Designing a minibinder against a Crp/Fnr family regulator

How does a small helical protein hold a surface that is oily in some places and charged in others? That is the problem posed by this Crp/Fnr family transcriptional regulator from Acidobacteriota. Nonpolar side chains gain from being buried, while charged ones give up water at a cost that a partner must repay.

The target sequence: MGLKSYPAEFPKGDHRPCQTLTELTLAHMPRDGSHGRARAYRKGGSVWRAEDRADSIFFLQRGQVAVLVGDAAGREVILRVVEAGEPFGELCFCGGPSKVRQTTVRAVLPSEAVEIKLDVFTNYLQENRAVLAAFVFTFCIRLADAERRIEVLAYRGAVDRLGWLLVHLANTRGPAKAGRTGDVAVPVSHEELAQLGAMSRPHVTVTMGRLRRLGLVRYERNQPLFVDVLRLTAYLSGEPGPSKKVKRI

The starting binder, three helices in 90 residues: MEDIEEFIEYLKEFQKKFKEDLIKVDNDDIKKLLKYLVERVEIYMEIVKDIAEENDDDGDDDGDVLDYDYDELKSIHDFLVILLEALEEE

Co-folded model of the target and the binder:
Amino acid sequence: MGLKSYPAEFPKGDHRPCQTLTELTLAHMPRDGSHGRARAYRKGGSVWRAEDRADSIFFLQRGQVAVLVGDAAGREVILRVVEAGEPFGELCFCGGPSKVRQTTVRAVLPSEAVEIKLDVFTNYLQENRAVLAAFVFTFCIRLADAERRIEVLAYRGAVDRLGWLLVHLANTRGPAKAGRTGDVAVPVSHEELAQLGAMSRPHVTVTMGRLRRLGLVRYERNQPLFVDVLRLTAYLSGEPGPSKKVKRI
Amino acid sequence: MEDIEEFIEYLKEFQKKFKEDLIKVDNDDIKKLLKYLVERVEIYMEIVKDIAEENDDDGDDDGDVLDYDYDELKSIHDFLVILLEALEEE
């Protein structure tokens, strides 16, 4: 067993915008099918393996495929799962002339896809502004997926580091009466948090955003930072929602 | 624009405009989106570097998913910059 543990599958956002690229691209294909090639894969079959040439984009029509990388322990890690109606393989646009696949893609279910060569797809991008806009949107979605994956990985240290720092600051800089109840005003900036936590400023900002979405901190421009010390402490300690357990008992 | 939920809401609003109007998204809209994405990618490349530095003490030659994430972000960044430059030359 390796030193690191990854989830079986990273969280996936809303990929409905990726279906727009598929719809627009397939609508602009010649009716005789000369620009796309139908591909079929049995369950467990590989669409590509790492180190294969990266010269095509795929549009999944039916089934489901997984995008995989291997870790040092020999385990396969699923980076994402591609559903019917979504493109995959588009990152081959991002390399030099001899780009190779850095992932393996394997069918999880019996699957069918349309394969389009990059030079053909590039012509679609040049000829149709809507296809170009949809293609850029696909990268927006890929970036958002990567961000969620990175947030999961950062959780192992950054949330703990920043969270415990916030609890500490709430107890040492906050009002004496507020240490155990309600939100505590903490006089600290994100820049100071970055310095105290030995984190980059963008890393603090993203991590603080996650804590805010969880309802554990509140802040607005030109306003104090508020920390719900009890809920944050419970969260960092690995307890289920602090209000449910505390209130029931 | 450093909050992932704010970024997702921006993408949803952009998609809604694109679908509902059946209009051509102009180059200025695409350039604004590309600049936004370049900034986001740069932020996350820094975050991955922070995480990688934190993990170096573990002797990590294990083919880390973070190496893939960094390479993916760099590939996206290089492409988006090239596309933005091409659109600015118009």

Every structure and outcome here comes from a computer prediction, with nothing measured in an assay. Each variant makes swaps in the best design so far and is compared with it.

What happens with Val41→Thr, in the binder's second helix, where valine rests against the target's Leu143? Result: computed binding goes up, and the swap is kept. Threonine, similar in shape but bearing a hydroxyl, still meets Leu143, and the binder's Ile30 reaches the target's Arg129. The contacts offer no clear reason for the gain.

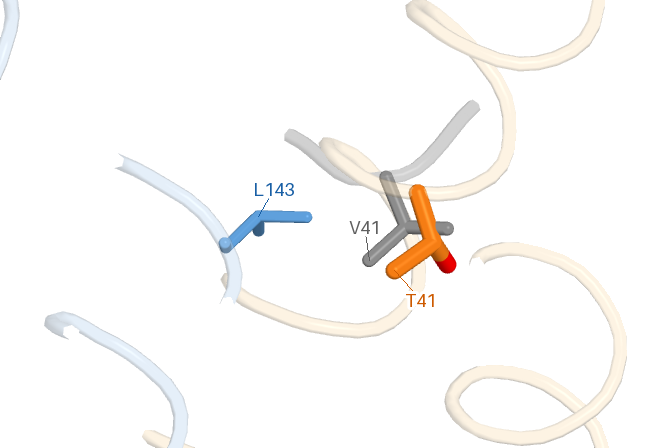
Val41→Thr beside Leu143, with the old side chain gray, the new one orange and target residues blue. Only one of the repeated predictions is pictured each time, with dashes for its possible hydrogen bonds; the description keeps to bonds found in a majority of the models.

Does Ile4→Glu matter, at a first-helix position with no lasting hold on the target? Result: the variant scores about level, so isoleucine stays. Glutamate lies against the target's Tyr6 and Pro7, but an added contact need not be an added benefit.

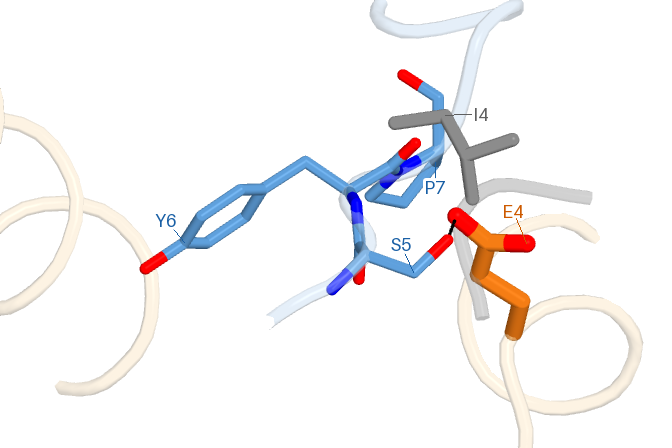
Ile4→Glu near the target's Ser5, Tyr6 and Pro7.

What about Arg40→Met? This second-helix arginine touches the target's Tyr6 and Leu143 and forms a salt bridge with its Glu147. Result: computed binding goes down. Methionine only grazes Leu143, and the binder's Tyr44 loses its hydrogen bond to the target's Glu151. The missing charge is a likely cause.

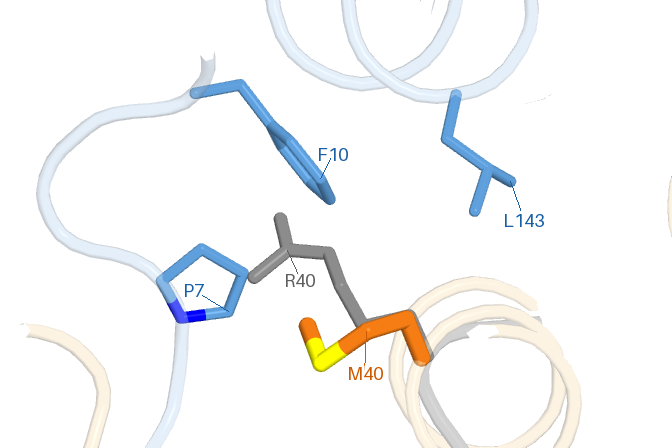
Arg40→Met with the target's Pro7, Phe10 and Leu143.

How does Leu34→Phe fare, where the second helix meets the target's Val136? Result: it scores below the best design so far. The ring still touches Val136, but the binder shifts, and its Leu22 and Ile30 lose contacts. Phenylalanine may be too bulky here.

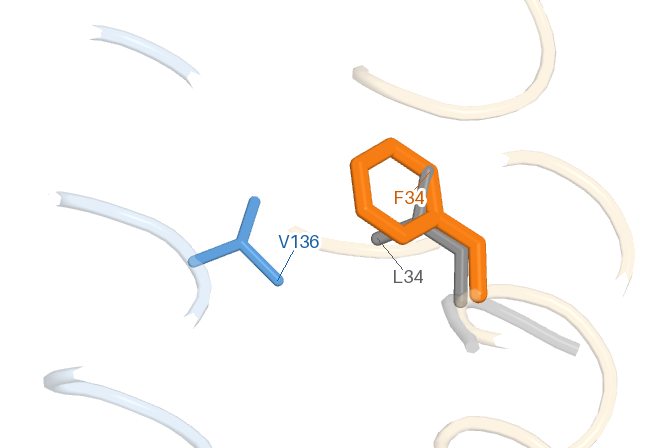
Leu34→Phe beside the target's Val136.

Suppose we combine Gln15→Met and Phe79→Arg? Gln15, in the first helix, touches the target's Phe137; Phe79, in the third, sits among its Phe93, Cys94, Phe135 and Phe139. Result: computed binding drops sharply. Methionine adds the target's Pro17, while arginine hydrogen-bonds to its Leu91 backbone but loses Phe135. Burying a charge among aromatic rings may be costly, though neither swap is tested alone.

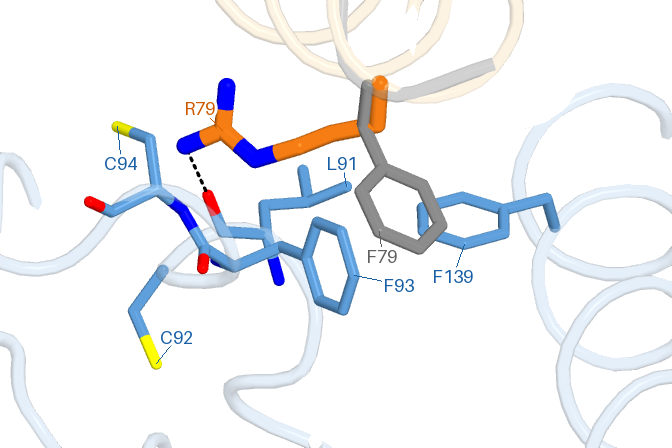
Phe79→Arg among the target's Leu91, Phe93, Cys94 and Phe139.

And Arg40→Gln, which puts a neutral polar group in place of the arginine paired with the target's Glu147? Result: this variant scores below the best design so far. Glutamine just brushes the target's Leu143, and the salt bridge and the binder's Tyr44 hydrogen bond both vanish. Polarity alone seems a poor substitute for charge.

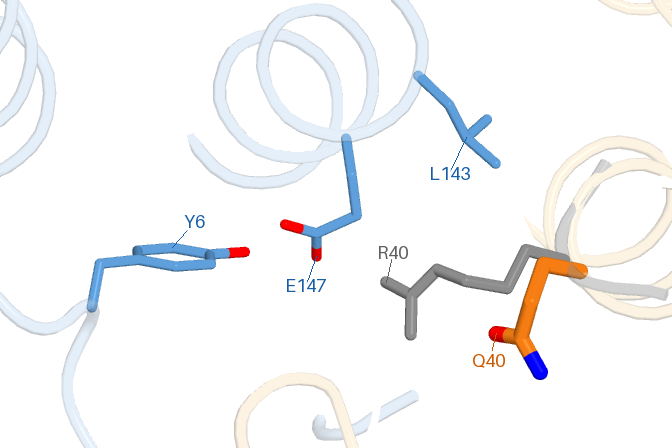
Arg40→Gln with the target's Tyr6, Leu143 and Glu147.

What follows from Tyr44→Arg with Tyr68→Ser? Tyr44, in the second helix, lies against the target's Tyr6, Glu147 and Ile150 and hydrogen-bonds to Glu151; Tyr68, in the third, touches the target's Val69. Result: computed binding falls steeply. The model cannot place the binder reliably, so there are no new contacts to read. Either ring, or both, may be an anchor.

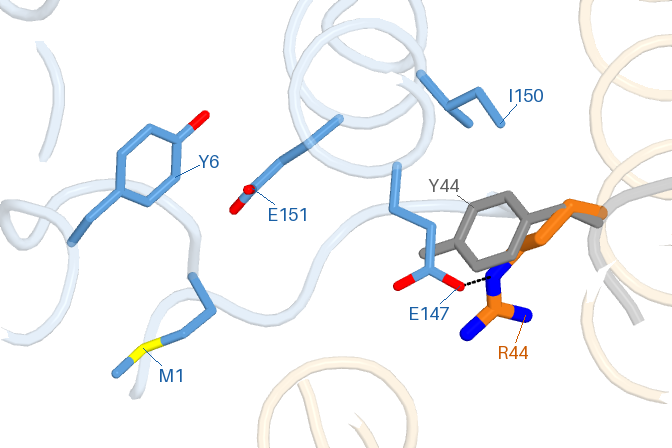
Tyr44→Arg with the target's Tyr6, Glu147, Ile150 and Glu151.

Where do Ser75→Lys and Phe79→Ser lead? In the third helix, Ser75 skims the target's Cys94, and Phe79 occupies the aromatic patch around its Phe93 and Phe139. Result: the pair scores above the best design so far, and both carry forward. Lysine lies along the target's Leu91 and Cys94. Serine keeps Phe93 and Phe139 and hydrogen-bonds to the Cys94 backbone, while the binder's Ile82 and Leu83 reach Phe93. A smaller residue may let the helix settle closer, but the credit cannot be divided.

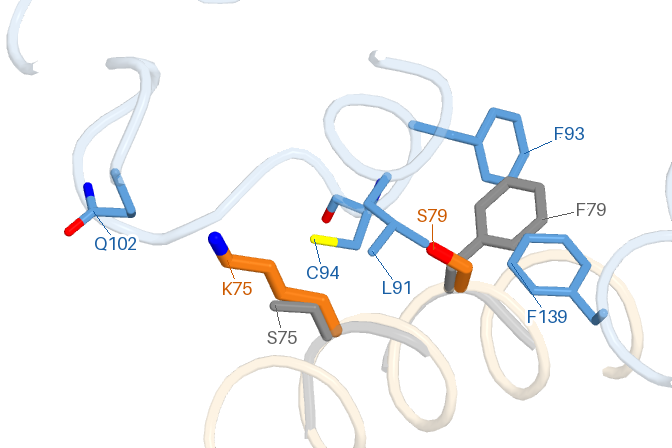
Phe79→Ser and Ser75→Lys with the target's Leu91, Phe93, Cys94 and Phe139.

What do Ile4→Arg and Lys19→Phe do in the first helix? Ile4 has no regular partner, and Lys19 lies against the target's like-charged Arg16. Result: up goes computed binding, and both swaps stay. Arg4 finds no stable contact here, whereas Phe19 meets the target's Arg16, Pro17 and Phe137. Trading repulsion for nonpolar contact is a plausible explanation, although that swap is not isolated.

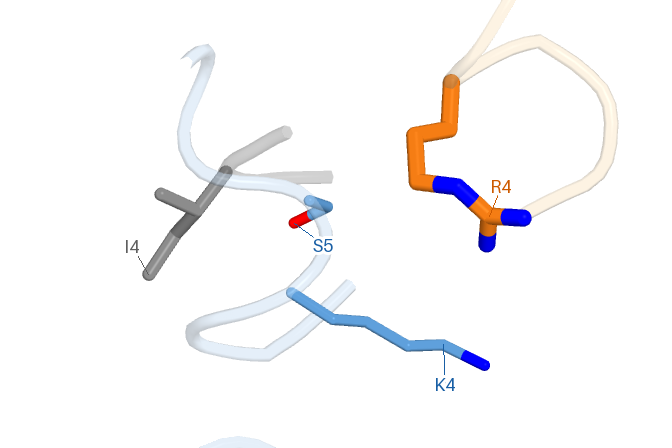
Ile4→Arg near the target's Lys4 and Ser5.

How about Lys12→Asn with Val48→Ala? Lys12, in the first helix, has no consistent target contact; Val48, in the second, touches the target's Ile150. Result: the variant scores far below the best design so far. Asn12 remains unengaged and Ala48 still reaches Ile150. Alanine may cover it less well, and asparagine may weaken the helix, but the contacts hardly explain so large a drop.

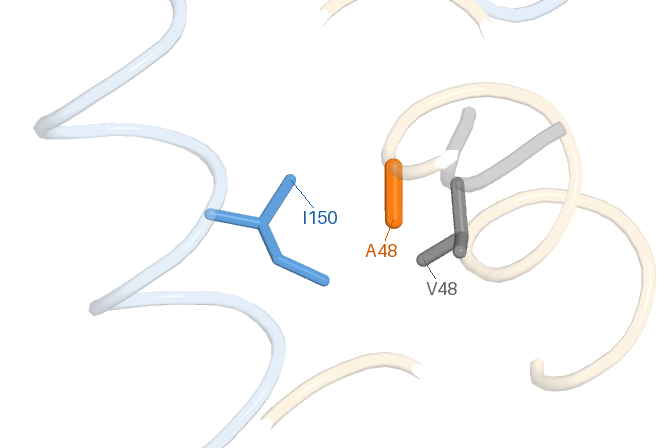
Val48→Ala beside the target's Ile150.

What if Leu33→Tyr accompanies Asp69→Pro? Leu33, in the second helix, meets the target's Val136 and Cys140; Asp69, in the third, makes a salt bridge with its Arg149. Result: computed binding goes down a long way. Tyrosine trades Val136 for the target's Phe10 and Phe137, and proline loses the bridge. Proline also disrupts helices, making it the likelier suspect, though tyrosine may contribute.

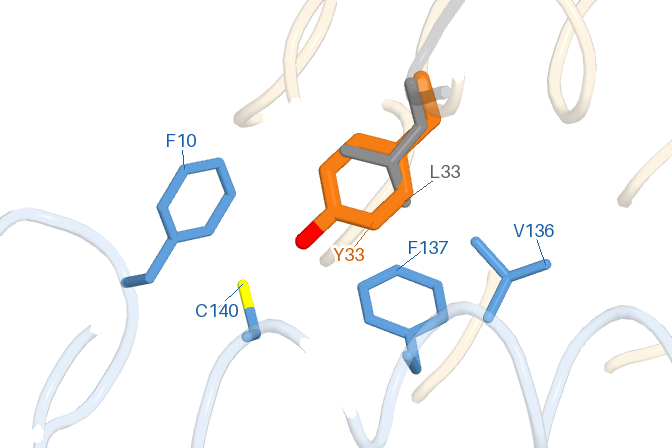
Leu33→Tyr among the target's Phe10, Val136, Phe137 and Cys140.

What comes of Leu11→Val with Arg40→Asn? Leu11, in the first helix, touches the target's Phe10, while Arg40 touches its Leu143 and pairs with Glu147. Result: the two together score far below the best design so far. Valine meets the target's Phe10 and Pro11, asparagine offers Glu147 only a hydrogen bond, and the binder shifts, shedding third-helix contacts. This fits the other losses at position 40, without clearing valine.

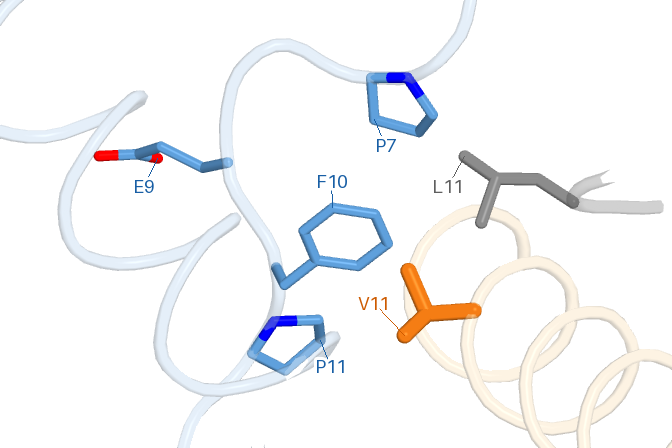
Leu11→Val near the target's Pro7, Glu9, Phe10 and Pro11.

What does Val25→Gly do in the loop after the first helix, where valine lightly touches the target's Arg129 and Ala133? Result: computed binding declines. The glycine backbone hydrogen-bonds to Arg129, but the binder moves and its first-helix contacts rearrange. Glycine may leave the loop too flexible.

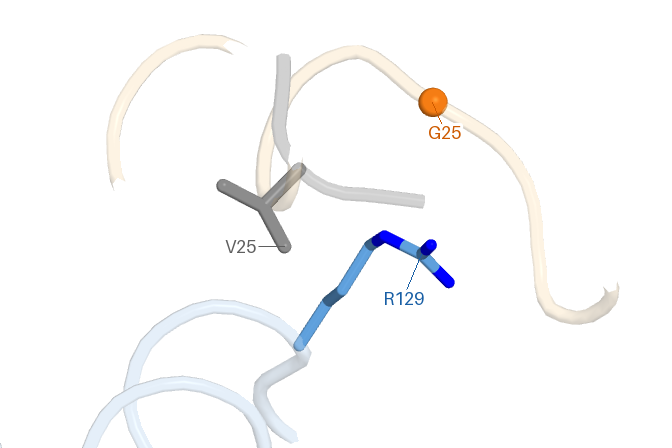
Val25→Gly beside the target's Arg129.

In the same loop, how does Leu22→Phe affect the contact with the target's Ala130? Result: the swap scores below the best design so far. Phenylalanine finds no lasting partner, perhaps because its rigid ring cannot fit where leucine does.

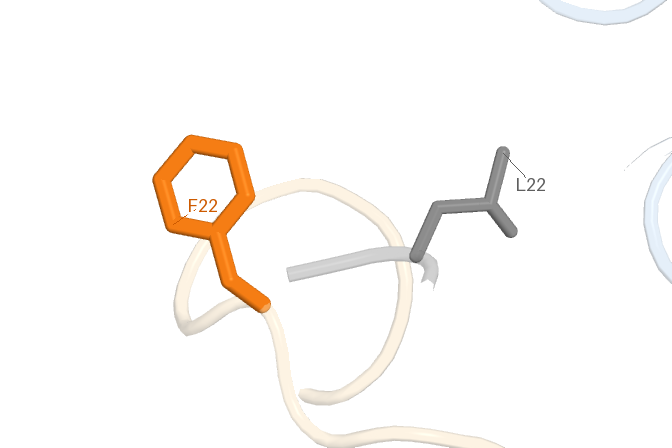
Leu22→Phe, with no target residue near enough to draw.

What about Leu37→Phe, where the second helix covers the target's Cys140? Result: computed binding drops heavily. The ring keeps Cys140 and adds the target's Val136, but the binder's Ile30 and Leu33 both lose Val136. Extra bulk probably displaces these neighbors.

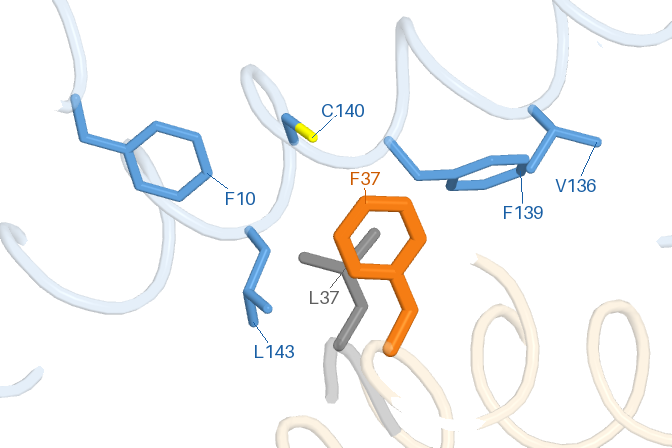
Leu37→Phe among the target's Val136, Phe139, Cys140 and Leu143.

Does Asn55→Arg change anything at the end of the second helix, where asparagine has no regular target contact? Result: the variant scores above the best design so far and replaces it. Arginine hydrogen-bonds to the backbone of the target's Leu153, and the binder's Leu37 gains the target's Leu143. The longer side chain likely spans a gap that asparagine cannot.

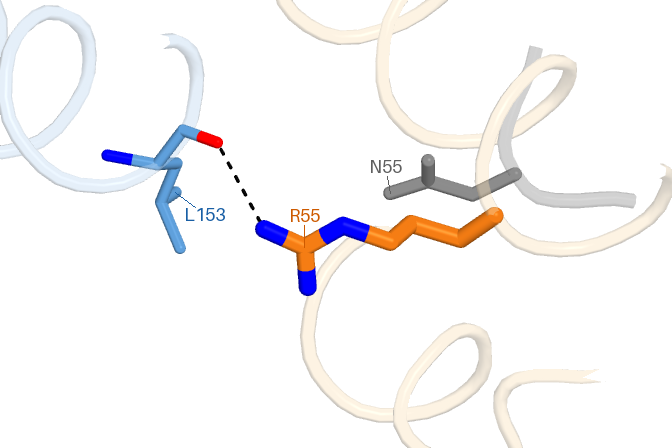
Asn55→Arg beside the target's Leu153.

And Ile82→Lys, where the third helix rests on the target's Phe93 and Cys94? Result: computed binding goes down. Lysine still touches Phe93 and hydrogen-bonds to its backbone, but gives up Cys94. That bond apparently fails to repay the lost nonpolar cover.

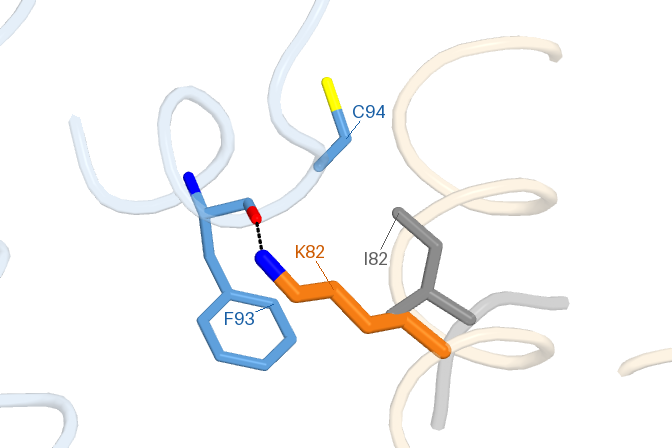
Ile82→Lys with the target's Phe93 and Cys94.

The best design overall carries Ile4→Arg, Lys19→Phe, Val41→Thr, Asn55→Arg, Ser75→Lys and Phe79→Ser. It scores far above the start, with a confidently predicted interface.

Its sequence: MEDREEFIEYLKEFQKKFFEDLIKVDNDDIKKLLKYLVERTEIYMEIVKDIAEERDDDGDDDGDVLDYDYDELKKIHDSLVILLEALEEE

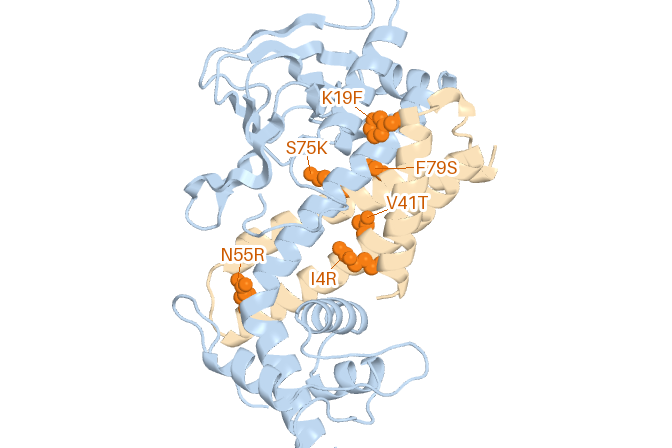
The final complex, target pale blue and binder pale orange, with changed side chains as orange spheres.

So what does this target want? The predictions favor a nonpolar core over its Val136, Phe137, Cys140 and Leu143, with leucine rather than phenylalanine at binder positions 34 and 37 and threonine at 41. They favor Leu22 and Val25 in the binder's loop and Ile82 against the target's Phe93. Paired swaps suggest, less firmly, an aromatic ring at binder position 19, lysine at 75 with a small residue at 79, and keeping Tyr44, Val48 and Tyr68.

Among polar positions, the predictions favor the binder's Arg55 reaching the target's backbone, and its Asp69 remains paired with the target's Arg149. They also favor arginine at binder position 40, although in the final model it is the binder's Arg4 that pairs with the target's Glu147. The things to avoid are extra bulk in snug sites, glycine at 25, charge at 82 and, more tentatively, arginine at 79 or proline in the third helix.